User: An exposed protein surface poses a chemical problem: a binder has to cover its aromatic rings while accommodating the charges and backbone groups between them, which water already satisfies. This site, on a DNA ligase, is such a surface.

The target sequence is: MKISANKQLIGTVKNYIRHPYEFGGYPKILIMRDSEIICSNCARENFRQILEGLRDENDRAWMPAGVDIYWEGSDTPCAHCGAPISSAYGEPGEE

The starting minibinder, 90 residues long, is: SRRPLRMFRNGIEEFREAARSLRAKLPEKEANRMIEEYKEELIRIIVHFAKREGKSEKELEELKSRLMSMSVDEFISYAKSKLEELRARN

Predicted structure:
């Protein structure tokens, strides 16, 4: 893993922890390299494990892939604590 | 559904208020840095609307670059104009 890419990911995760909703109320999700989602509280509480994951590159569950807005869809559980994360617009067929 | 446009309108207003507050409370350089980070949040939303309108990947990159280069005041004006354009369609 390149050092500058890790620094950018770390900054992105820190921003997610500090600011888990975009202006307007758009929820964000932290996507890990195992394709699972981590909520902002678990990212905060396990931030050292995320740093170690990026350093060691041996635990895809704690290696961030990125942060994105959760635009549409049903609630998705945090892979660590199970808390539901809602999308911005909800599920299209549930209107 | 009017939820996407309502959320966008709220996002614009929240950004305007955050920018004003930061400029009043912080040294200019620090305020501008934080405001630019917040502008990127709204850019993601604008780019999302453009993607749903069928813009190509090239068009989306050009839009993102243009929005990133705007001053805060130019950006707010653009966002408000975009909101009105989207409301006129619905």
């Amino acid at each position: 893993m390149k050092i500058s890419a890790n620094k950018q990911l770390i900054g992105t995760v820190k921003n997610y922890i500090r600011h888990p909703y975009e202006f307007g109320g758009y929820p964000k999700i932290l996507i890990m390299r195992d394709s699972e989602i981590i909520c902002s509280n678990c990212a905060r509480e396990n931030f050292r494990q995320i740093l170690e994951g990026l350093r060691d590159e041996n635990d895809r569950a704690w290696m961030p892939a990125g942060v994105d807005i959760y635009w549409e869809g049903s609630d998705t559980p945090c892979a660590h604590c199970g808390a539901p994360i809602s999308s911005a617009y909800g599920e299209p067929g549930e209107e | 559904s009017r939820r996407p446009l309502r959320m966008f309108r709220n996002g614009i207003e929240e950004f305007r208020e955050a920018a004003r507050s930061l400029r009043a409370k912080l040294p200019e350089k620090e305020a501008n840095r934080m405001i630019e980070e917040y502008k990127e949040e709204l850019i993601r939303i604008i780019v999302h609307f453009a993607k749903r309108e069928g813009k190509s990947e090239k068009e989306l990159e050009e839009l993102k670059s243009r929005l990133m280069s705007m001053s805060v005041d130019e950006f707010i004006s653009y966002a408000k104009s975009k909101l009105e354009e989207l409301r006129a369609r619905n």

How do they meet?

Expert: All structures and outcomes here are computed predictions, not laboratory measurements. Two binder helices lie against a site made mostly of loops. On helix 1, Met7 touches target Gly25, Tyr26, Ala88 and Tyr89, while Glu14, Phe15 and Ala18 meet target Phe23. On helix 2, Arg44 and Arg52 form salt bridges with target Glu22 and Glu72. Each mutant is built on the current lead and compared with it, beginning with this design.

User: What do the binder replacements Ser1→Arg, Gly11→Ile and Glu41→Tyr do?

Expert: Predicted binding is greatly reduced, so the starting design stays. In it, Ser1 touches target Glu95, Gly11 grazes target Phe23 and Gly24, and Glu41 hydrogen-bonds to the Phe23 backbone. All three side chains grow, which may crowd the interface, but the mutant has no reliable pose to show this.

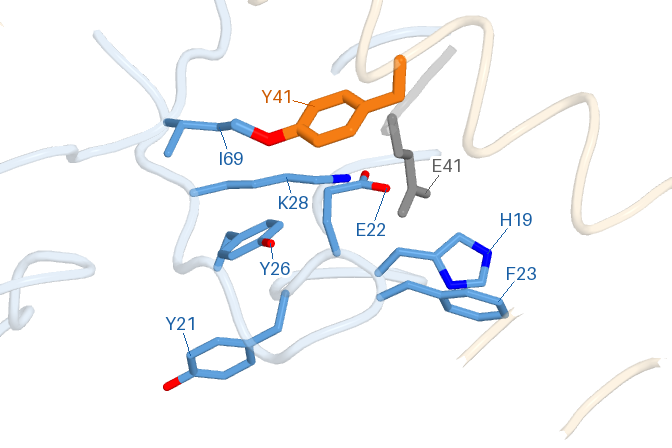
Glu41→Tyr near target Glu22, Phe23 and Tyr26, with the old side chain gray, the new one orange and target residues blue. These views use one predicted model apiece and draw its polar contacts as dashes; the text counts only contacts that most of the models share.

User: What about Arg3→Asp with Arg44→Ala?

Expert: The pair is predicted to be strongly deleterious. Arg3 normally hydrogen-bonds to the backbone of target Ala88 and leans on Tyr89, while Arg44 pairs with target Glu22. The mutant's placement is uncertain, but removing two positive charges plausibly suits this acidic site poorly.

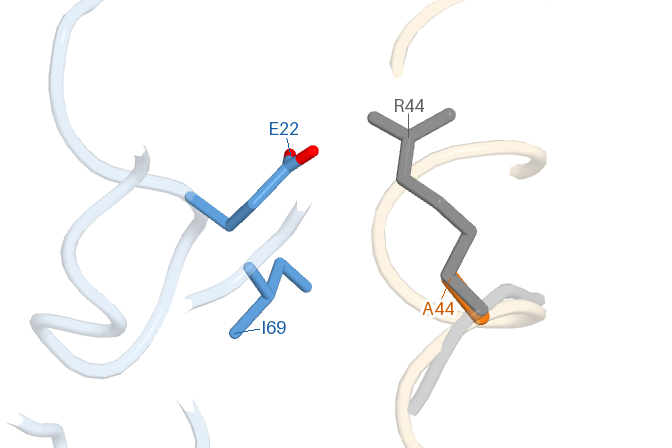
Arg44→Ala beside target Glu22 and Ile69.

User: And Arg3→Ala with Asn10→Phe?

Expert: Predicted binding falls sharply, with no dependable pose. Alanine cannot reproduce arginine's reach to target Ala88, and phenylalanine puts a large ring where Asn10 only brushes target Gly24. Either could be responsible.

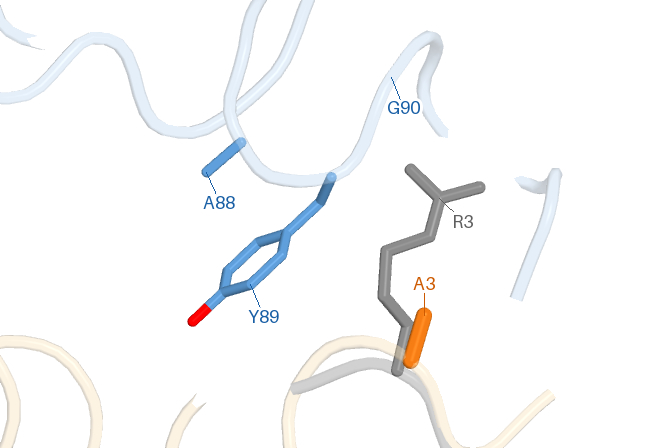
Arg3→Ala beside target Ala88, Tyr89 and Gly90.

User: How do Glu14→Pro and Ala18→Leu fare?

Expert: They greatly reduce predicted binding. Both original residues rest against target Phe23, and Glu14 hydrogen-bonds to the backbone of target Gly24. The new contacts are unresolved. Proline lacks a backbone amide hydrogen and may distort helix 1, while leucine may crowd the ring.

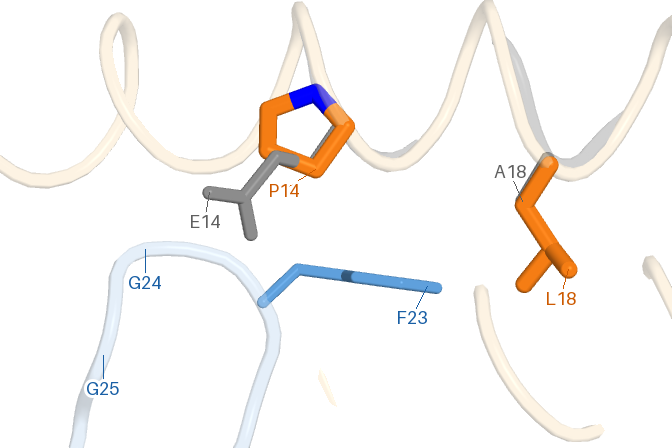
Glu14→Pro and Ala18→Leu, overlaid on the earlier pose, near target Phe23 and Gly24.

User: What happens with Arg3→Lys, Ile45→Gln and Phe49→Tyr?

Expert: Predicted binding is improved, and this mutant becomes the current lead. On helix 2, Ile45 offers only nonpolar contact to target Tyr26 and Trp71. Gln45 keeps the Tyr26 contact and adds a hydrogen bond to the backbone of target Phe23, so its amide may suit that loop's exposed polar groups. Lys3 loses arginine's hydrogen bond and only skims target Ser87, Ala88 and Gly90, and Tyr49, like phenylalanine, just grazes target Tyr89. Elsewhere, binder Arg52 gains contact with Tyr89 and binder Phe15 eases off Phe23. No replacement can be credited alone.

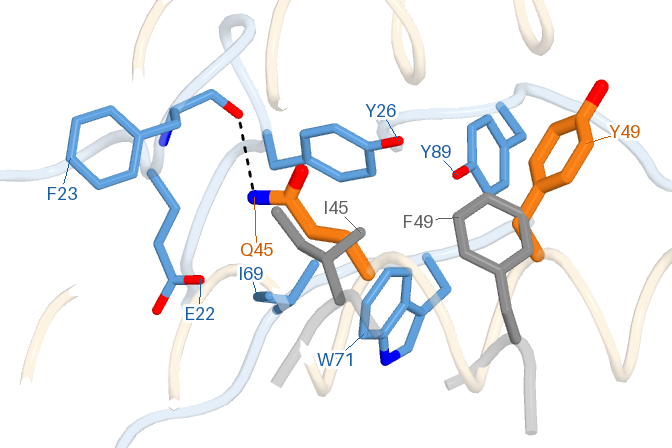
Ile45→Gln and Phe49→Tyr among target Phe23, Tyr26, Trp71 and Tyr89.

User: On that lead, what do Met7→Glu, Asn10→Ile and Glu14→Leu give?

Expert: A large drop in predicted binding, and no trustworthy pose. Met7 spans the target loops carrying Tyr26 and Tyr89, where burying a carboxylate is probably costly. Asn10 touches target Gly24 and Glu14 hydrogen-bonds to it, and both become purely nonpolar.

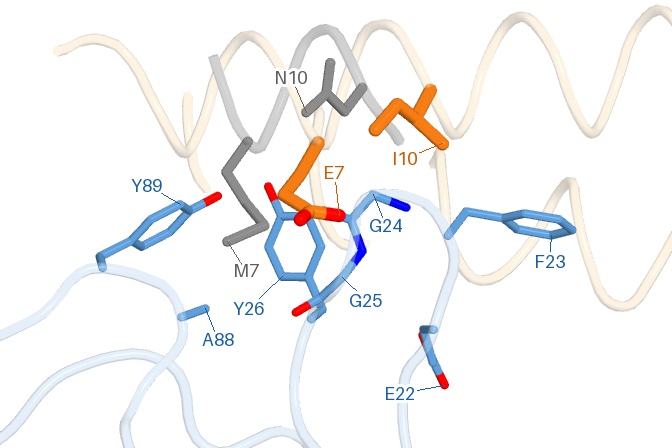
Met7→Glu and Asn10→Ile, overlaid on the earlier pose, near target Gly24, Tyr26 and Tyr89.

User: Suppose Met7→Glu comes with Lys3→Phe and Arg44→Val?

Expert: That is predicted to be highly deleterious too. Lys3 has little contact to lose, but methionine's packing between the target tyrosines is at stake, and valine cannot form Arg44's salt bridge to target Glu22. Where the new side chains settle is unclear.

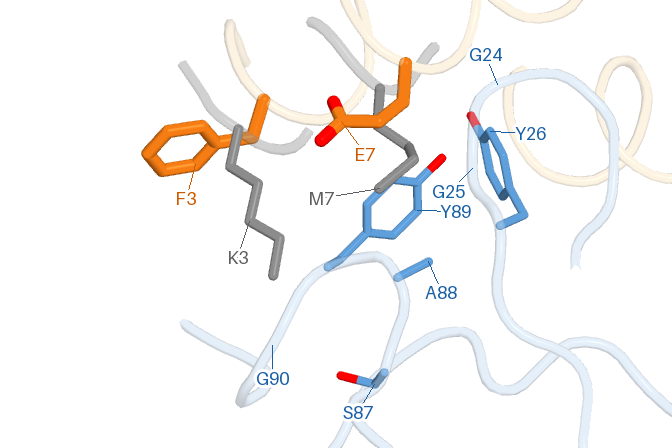
Met7→Glu and Lys3→Phe near target Tyr26, Ala88 and Tyr89.

User: What of Lys3→Met, Glu14→Ile and Glu41→Asp?

Expert: Predicted binding is much reduced. Met3 finds no lasting contact. Ile14 touches target Phe23 and Gly24 but loses glutamate's hydrogen bond, and the shorter Asp41 stops packing against target Glu22 while staying near its like charge. Binder Phe15 regains Phe23, but the backbone hydrogen bond from binder Phe8 to target Tyr26 disappears. Covering Phe23 appears not to be enough.

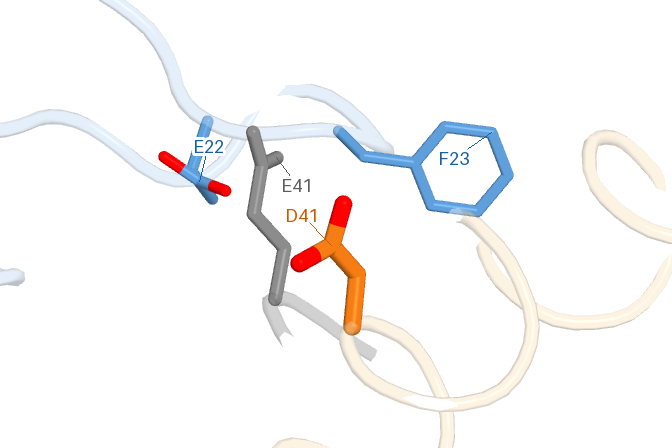
Glu41→Asp beside target Glu22 and Phe23.

User: And Lys3→Met with Glu14→Leu?

Expert: Again predicted binding drops steeply, this time without a credible pose. Position 3 loses its charge near target Ala88, and leucine's side chain cannot hydrogen-bond to target Gly24. With Glu41 intact, changes at these two positions evidently suffice for a large loss.

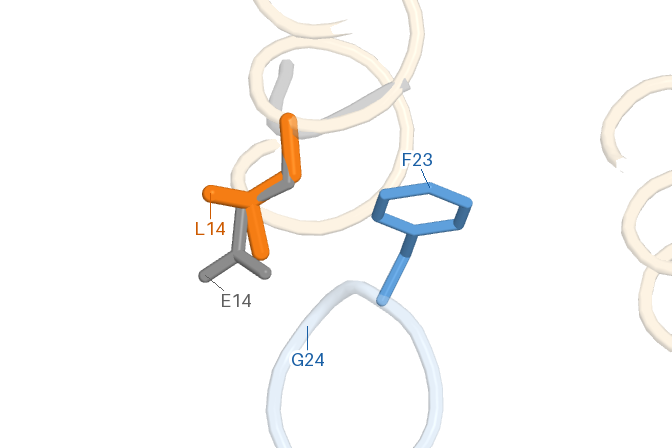
Glu14→Leu, overlaid on the earlier pose, beside target Phe23 and Gly24.

User: How about Met7→Ile, Asn10→Ile and Gln45→Asp?

Expert: These are predicted to be strongly deleterious, and the new contacts are uncertain. Branched isoleucine may not thread between the target loops as methionine does, and position 10 loses its amide beside target Gly24. Aspartate replaces Gln45's hydrogen-bonding amide with a shorter, charged group near an already acidic surface.

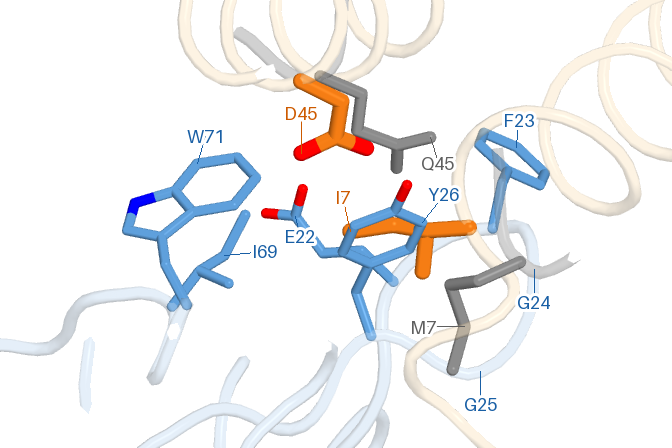
Met7→Ile and Gln45→Asp, overlaid on the earlier pose, near target Phe23, Tyr26 and Trp71.

User: What follows from Phe15→Leu, Glu41→Ile and His48→Ser?

Expert: Predicted binding is severely reduced. In the current lead, Phe15 brushes target Phe23, Glu41 lies against target Glu22 and Phe23, and His48 touches target Trp71 and Tyr89. Serine is probably too small to reach both rings, though no reliable pose confirms it.

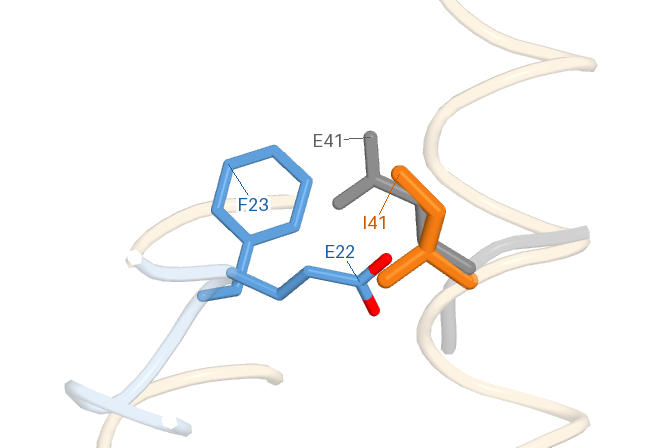
Glu41→Ile, overlaid on the earlier pose, beside target Glu22 and Phe23.

User: And from Met7→Glu, Tyr38→Asn and Gln45→Ala?

Expert: The mutant loses heavily in predicted binding and cannot be placed with confidence. Besides putting a charge at position 7, it removes the ring that Tyr38 sets against target Phe23 and the amide that Gln45 offers to that residue's backbone.

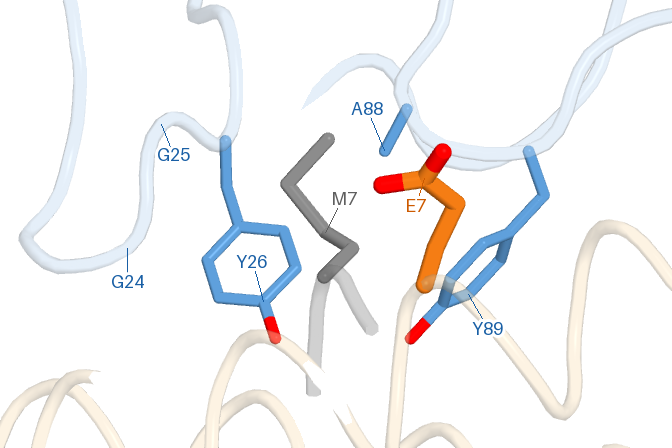
Met7→Glu among target Gly25, Tyr26, Ala88 and Tyr89.

User: What about Met7→Glu with Phe8→Met?

Expert: Predicted binding is greatly reduced, with the pose unresolved. Phe8 hydrogen-bonds to target Tyr26 through its backbone, which methionine could also do in principle. Every mutant carrying Glu7 fares badly, suggesting that charge fits poorly there, but that replacement never appears alone.

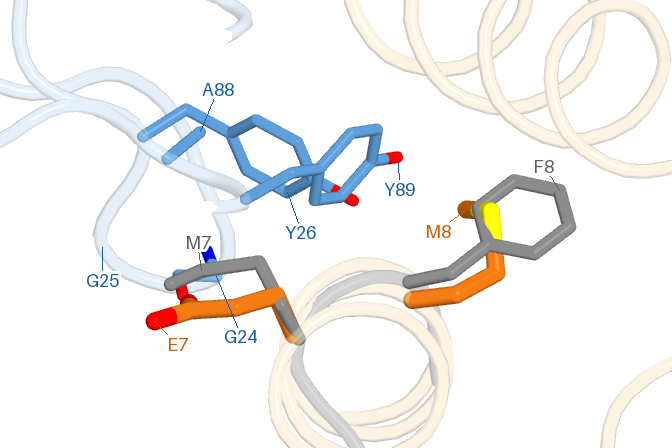
Met7→Glu and Phe8→Met near target Tyr26 and Tyr89.

User: What do Ser21→Gly and Leu42→Val do?

Expert: They are predicted to be beneficial, and both join the current lead. Position 21, on helix 1, makes no persistent target contact before or after. Leu42 makes none either, whereas Val42 grazes target Phe23, and neighbouring binder Glu41 recovers its hydrogen bond to the Phe23 backbone. Smaller side chains may let the helices settle around the ring, but the contacts explain this gain only partly.

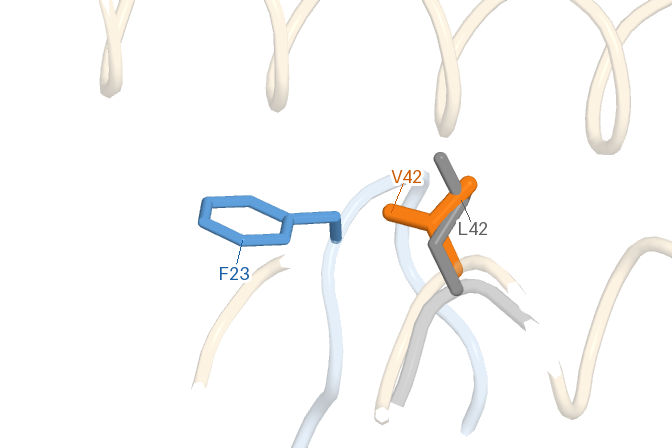
Leu42→Val beside target Phe23.

User: How do Phe8→His, Glu41→Met and Arg44→Tyr compare?

Expert: Predicted binding is far lower, and the binder adopts a different pose. The hydrogen bonds to target Tyr26 and Phe23 go, as does the salt bridge to Glu22. His8 has no stable partner, Met41 meets target Leu9, Arg33 and Ala65, and Tyr44 hydrogen-bonds to target Ser35 and Arg60. These new contacts apparently do not compensate.

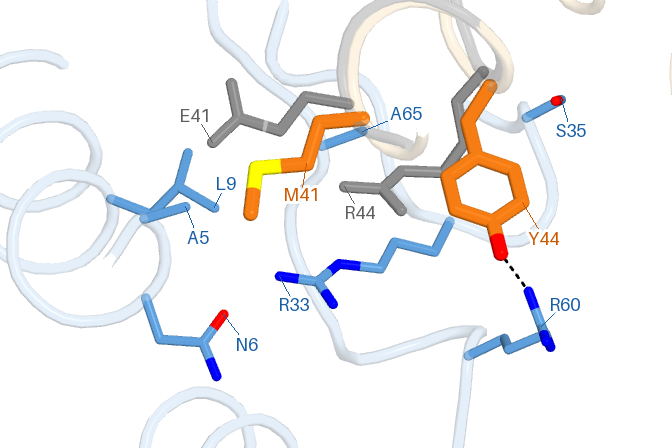
Arg44→Tyr and Glu41→Met near target Leu9, Arg33, Arg60 and Ala65, with the earlier binder overlaid on the mutant's pose.

User: What about Gly11→Ser, Tyr38→Val and Lys80→Glu?

Expert: Predicted binding improves, making this the current lead. Ser11 keeps glycine's light touch on target Phe23 and Gly24 and also brushes Tyr26. Val38 contacts Phe23 as tyrosine does, and binder Val42 now packs properly against it, so compact nonpolar groups may fit this ring well. Position 80, on helix 4, stays out of steady contact. Binder Phe8 and Glu14 lose their hydrogen bonds to target Tyr26 and Gly24, so neither bond seems indispensable. Which replacement drives the gain is unknown.

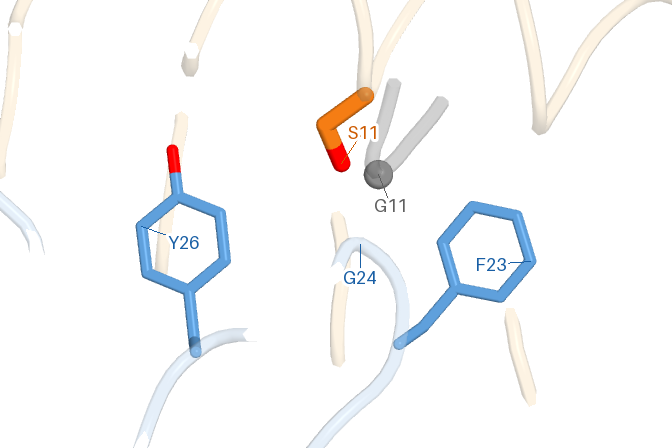
Gly11→Ser near target Phe23, Gly24 and Tyr26.

User: And Lys3→Phe with Glu41→Trp?

Expert: The pair is predicted to be strongly deleterious. Lys3 now rests on target Tyr89, whereas Phe3 holds no contact. Trp41 reaches target Glu22 and Ile69 but gives up the packing and hydrogen bond at Phe23. Binder Arg44 switches from target Glu22 to Asp68, and binder His48 loses a hydrogen bond to target Glu72, suggesting that the bulky indole displaces helix 2.

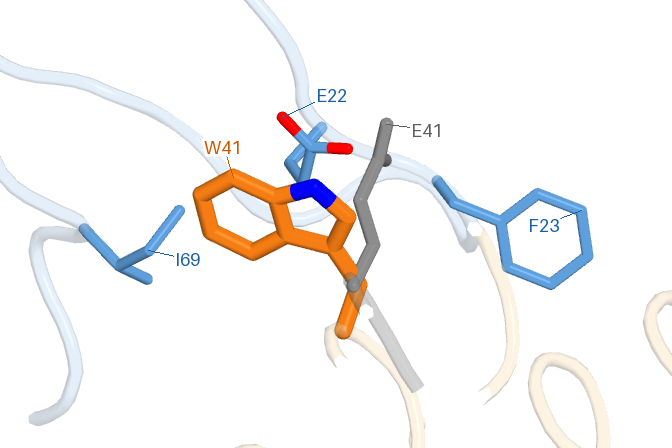
Glu41→Trp among target Glu22, Phe23 and Ile69.

User: What happens with Pro4→Ile and Phe8→Val?

Expert: Predicted binding is much reduced. The local contacts hardly explain it: position 4 still lies against target Tyr89, and position 8 still skims target Tyr26 and Tyr89. However, binder Met7, Ala18 and Arg52 lose their packing with target Gly25, Phe23 and Tyr89, respectively, which may reflect a wider loosening.

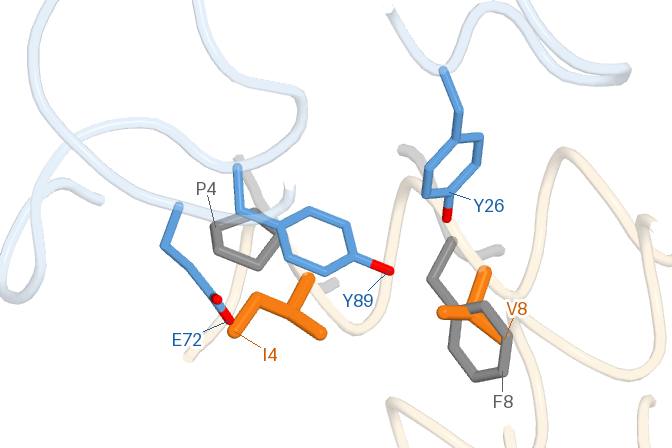
Pro4→Ile and Phe8→Val near target Tyr26, Glu72 and Tyr89.

User: How about Ser1→Asp, Glu41→Tyr and Arg44→Leu?

Expert: They sharply reduce predicted binding and leave no convincing pose. Aspartate brings a like charge to where Ser1 touches target Glu95, and tyrosine replaces the glutamate bonded to target Phe23. Arg44 both contacts target Trp71 and pairs with Glu22, and leucine cannot supply that charge.

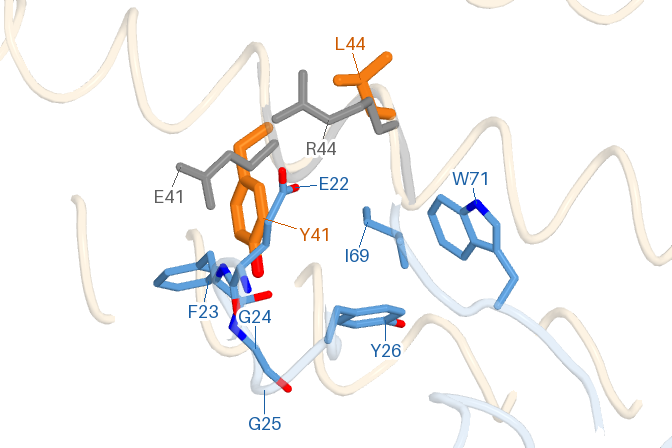
Glu41→Tyr and Arg44→Leu, overlaid on the earlier pose, near target Glu22, Phe23 and Trp71.

User: Which design comes out best, and what does this target want?

Expert: The current lead, carrying Arg3→Lys, Gly11→Ser, Ser21→Gly, Tyr38→Val, Leu42→Val, Ile45→Gln, Phe49→Tyr and Lys80→Glu. Its interface is confidently modelled, and its predicted binding is greatly improved over the start.

Its sequence is: SRKPLRMFRNSIEEFREAARGLRAKLPEKEANRMIEEVKEEVIRQIVHYAKREGKSEKELEELKSRLMSMSVDEFISYAESKLEELRARN

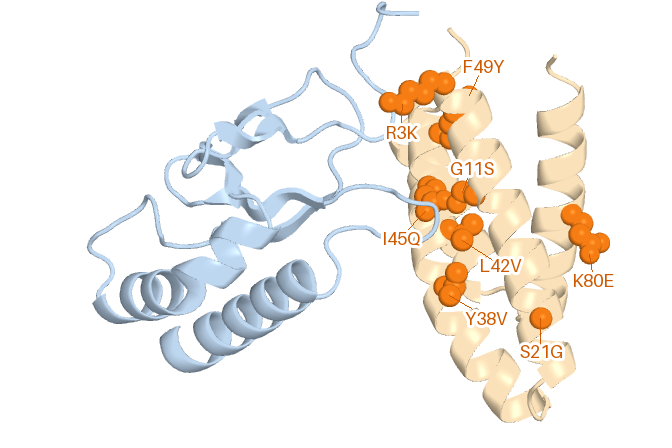
The final complex, with the target pale blue, the binder pale orange and side chains that differ from the start as orange spheres.

The predictions favor a close-fitting cradle for target Phe23, built from binder Glu14, Phe15, Ala18, Val38 and Val42, with a small residue nearby at position 11. They favor flexible, nonpolar Met7 between target Tyr26 and Tyr89, with binder Lys3, Pro4, His48 and Tyr49 around Tyr89. Helix 2 supplies the polar partners: Glu41 and Gln45 hydrogen-bond to the Phe23 backbone, Arg44 pairs with target Glu22, and His48 and Arg52 engage target Glu72.

Because the replacements come in groups, the cautions are inferences. The predictions disfavor charge or branching at binder position 7, nonpolar residues at 14, replacing Phe8, and removing the positive charge at 3 or 44. They also favor keeping Glu41 despite the like charge of target Glu22 nearby, since every mutant that makes it shorter, nonpolar or aromatic is predicted to bind far less well.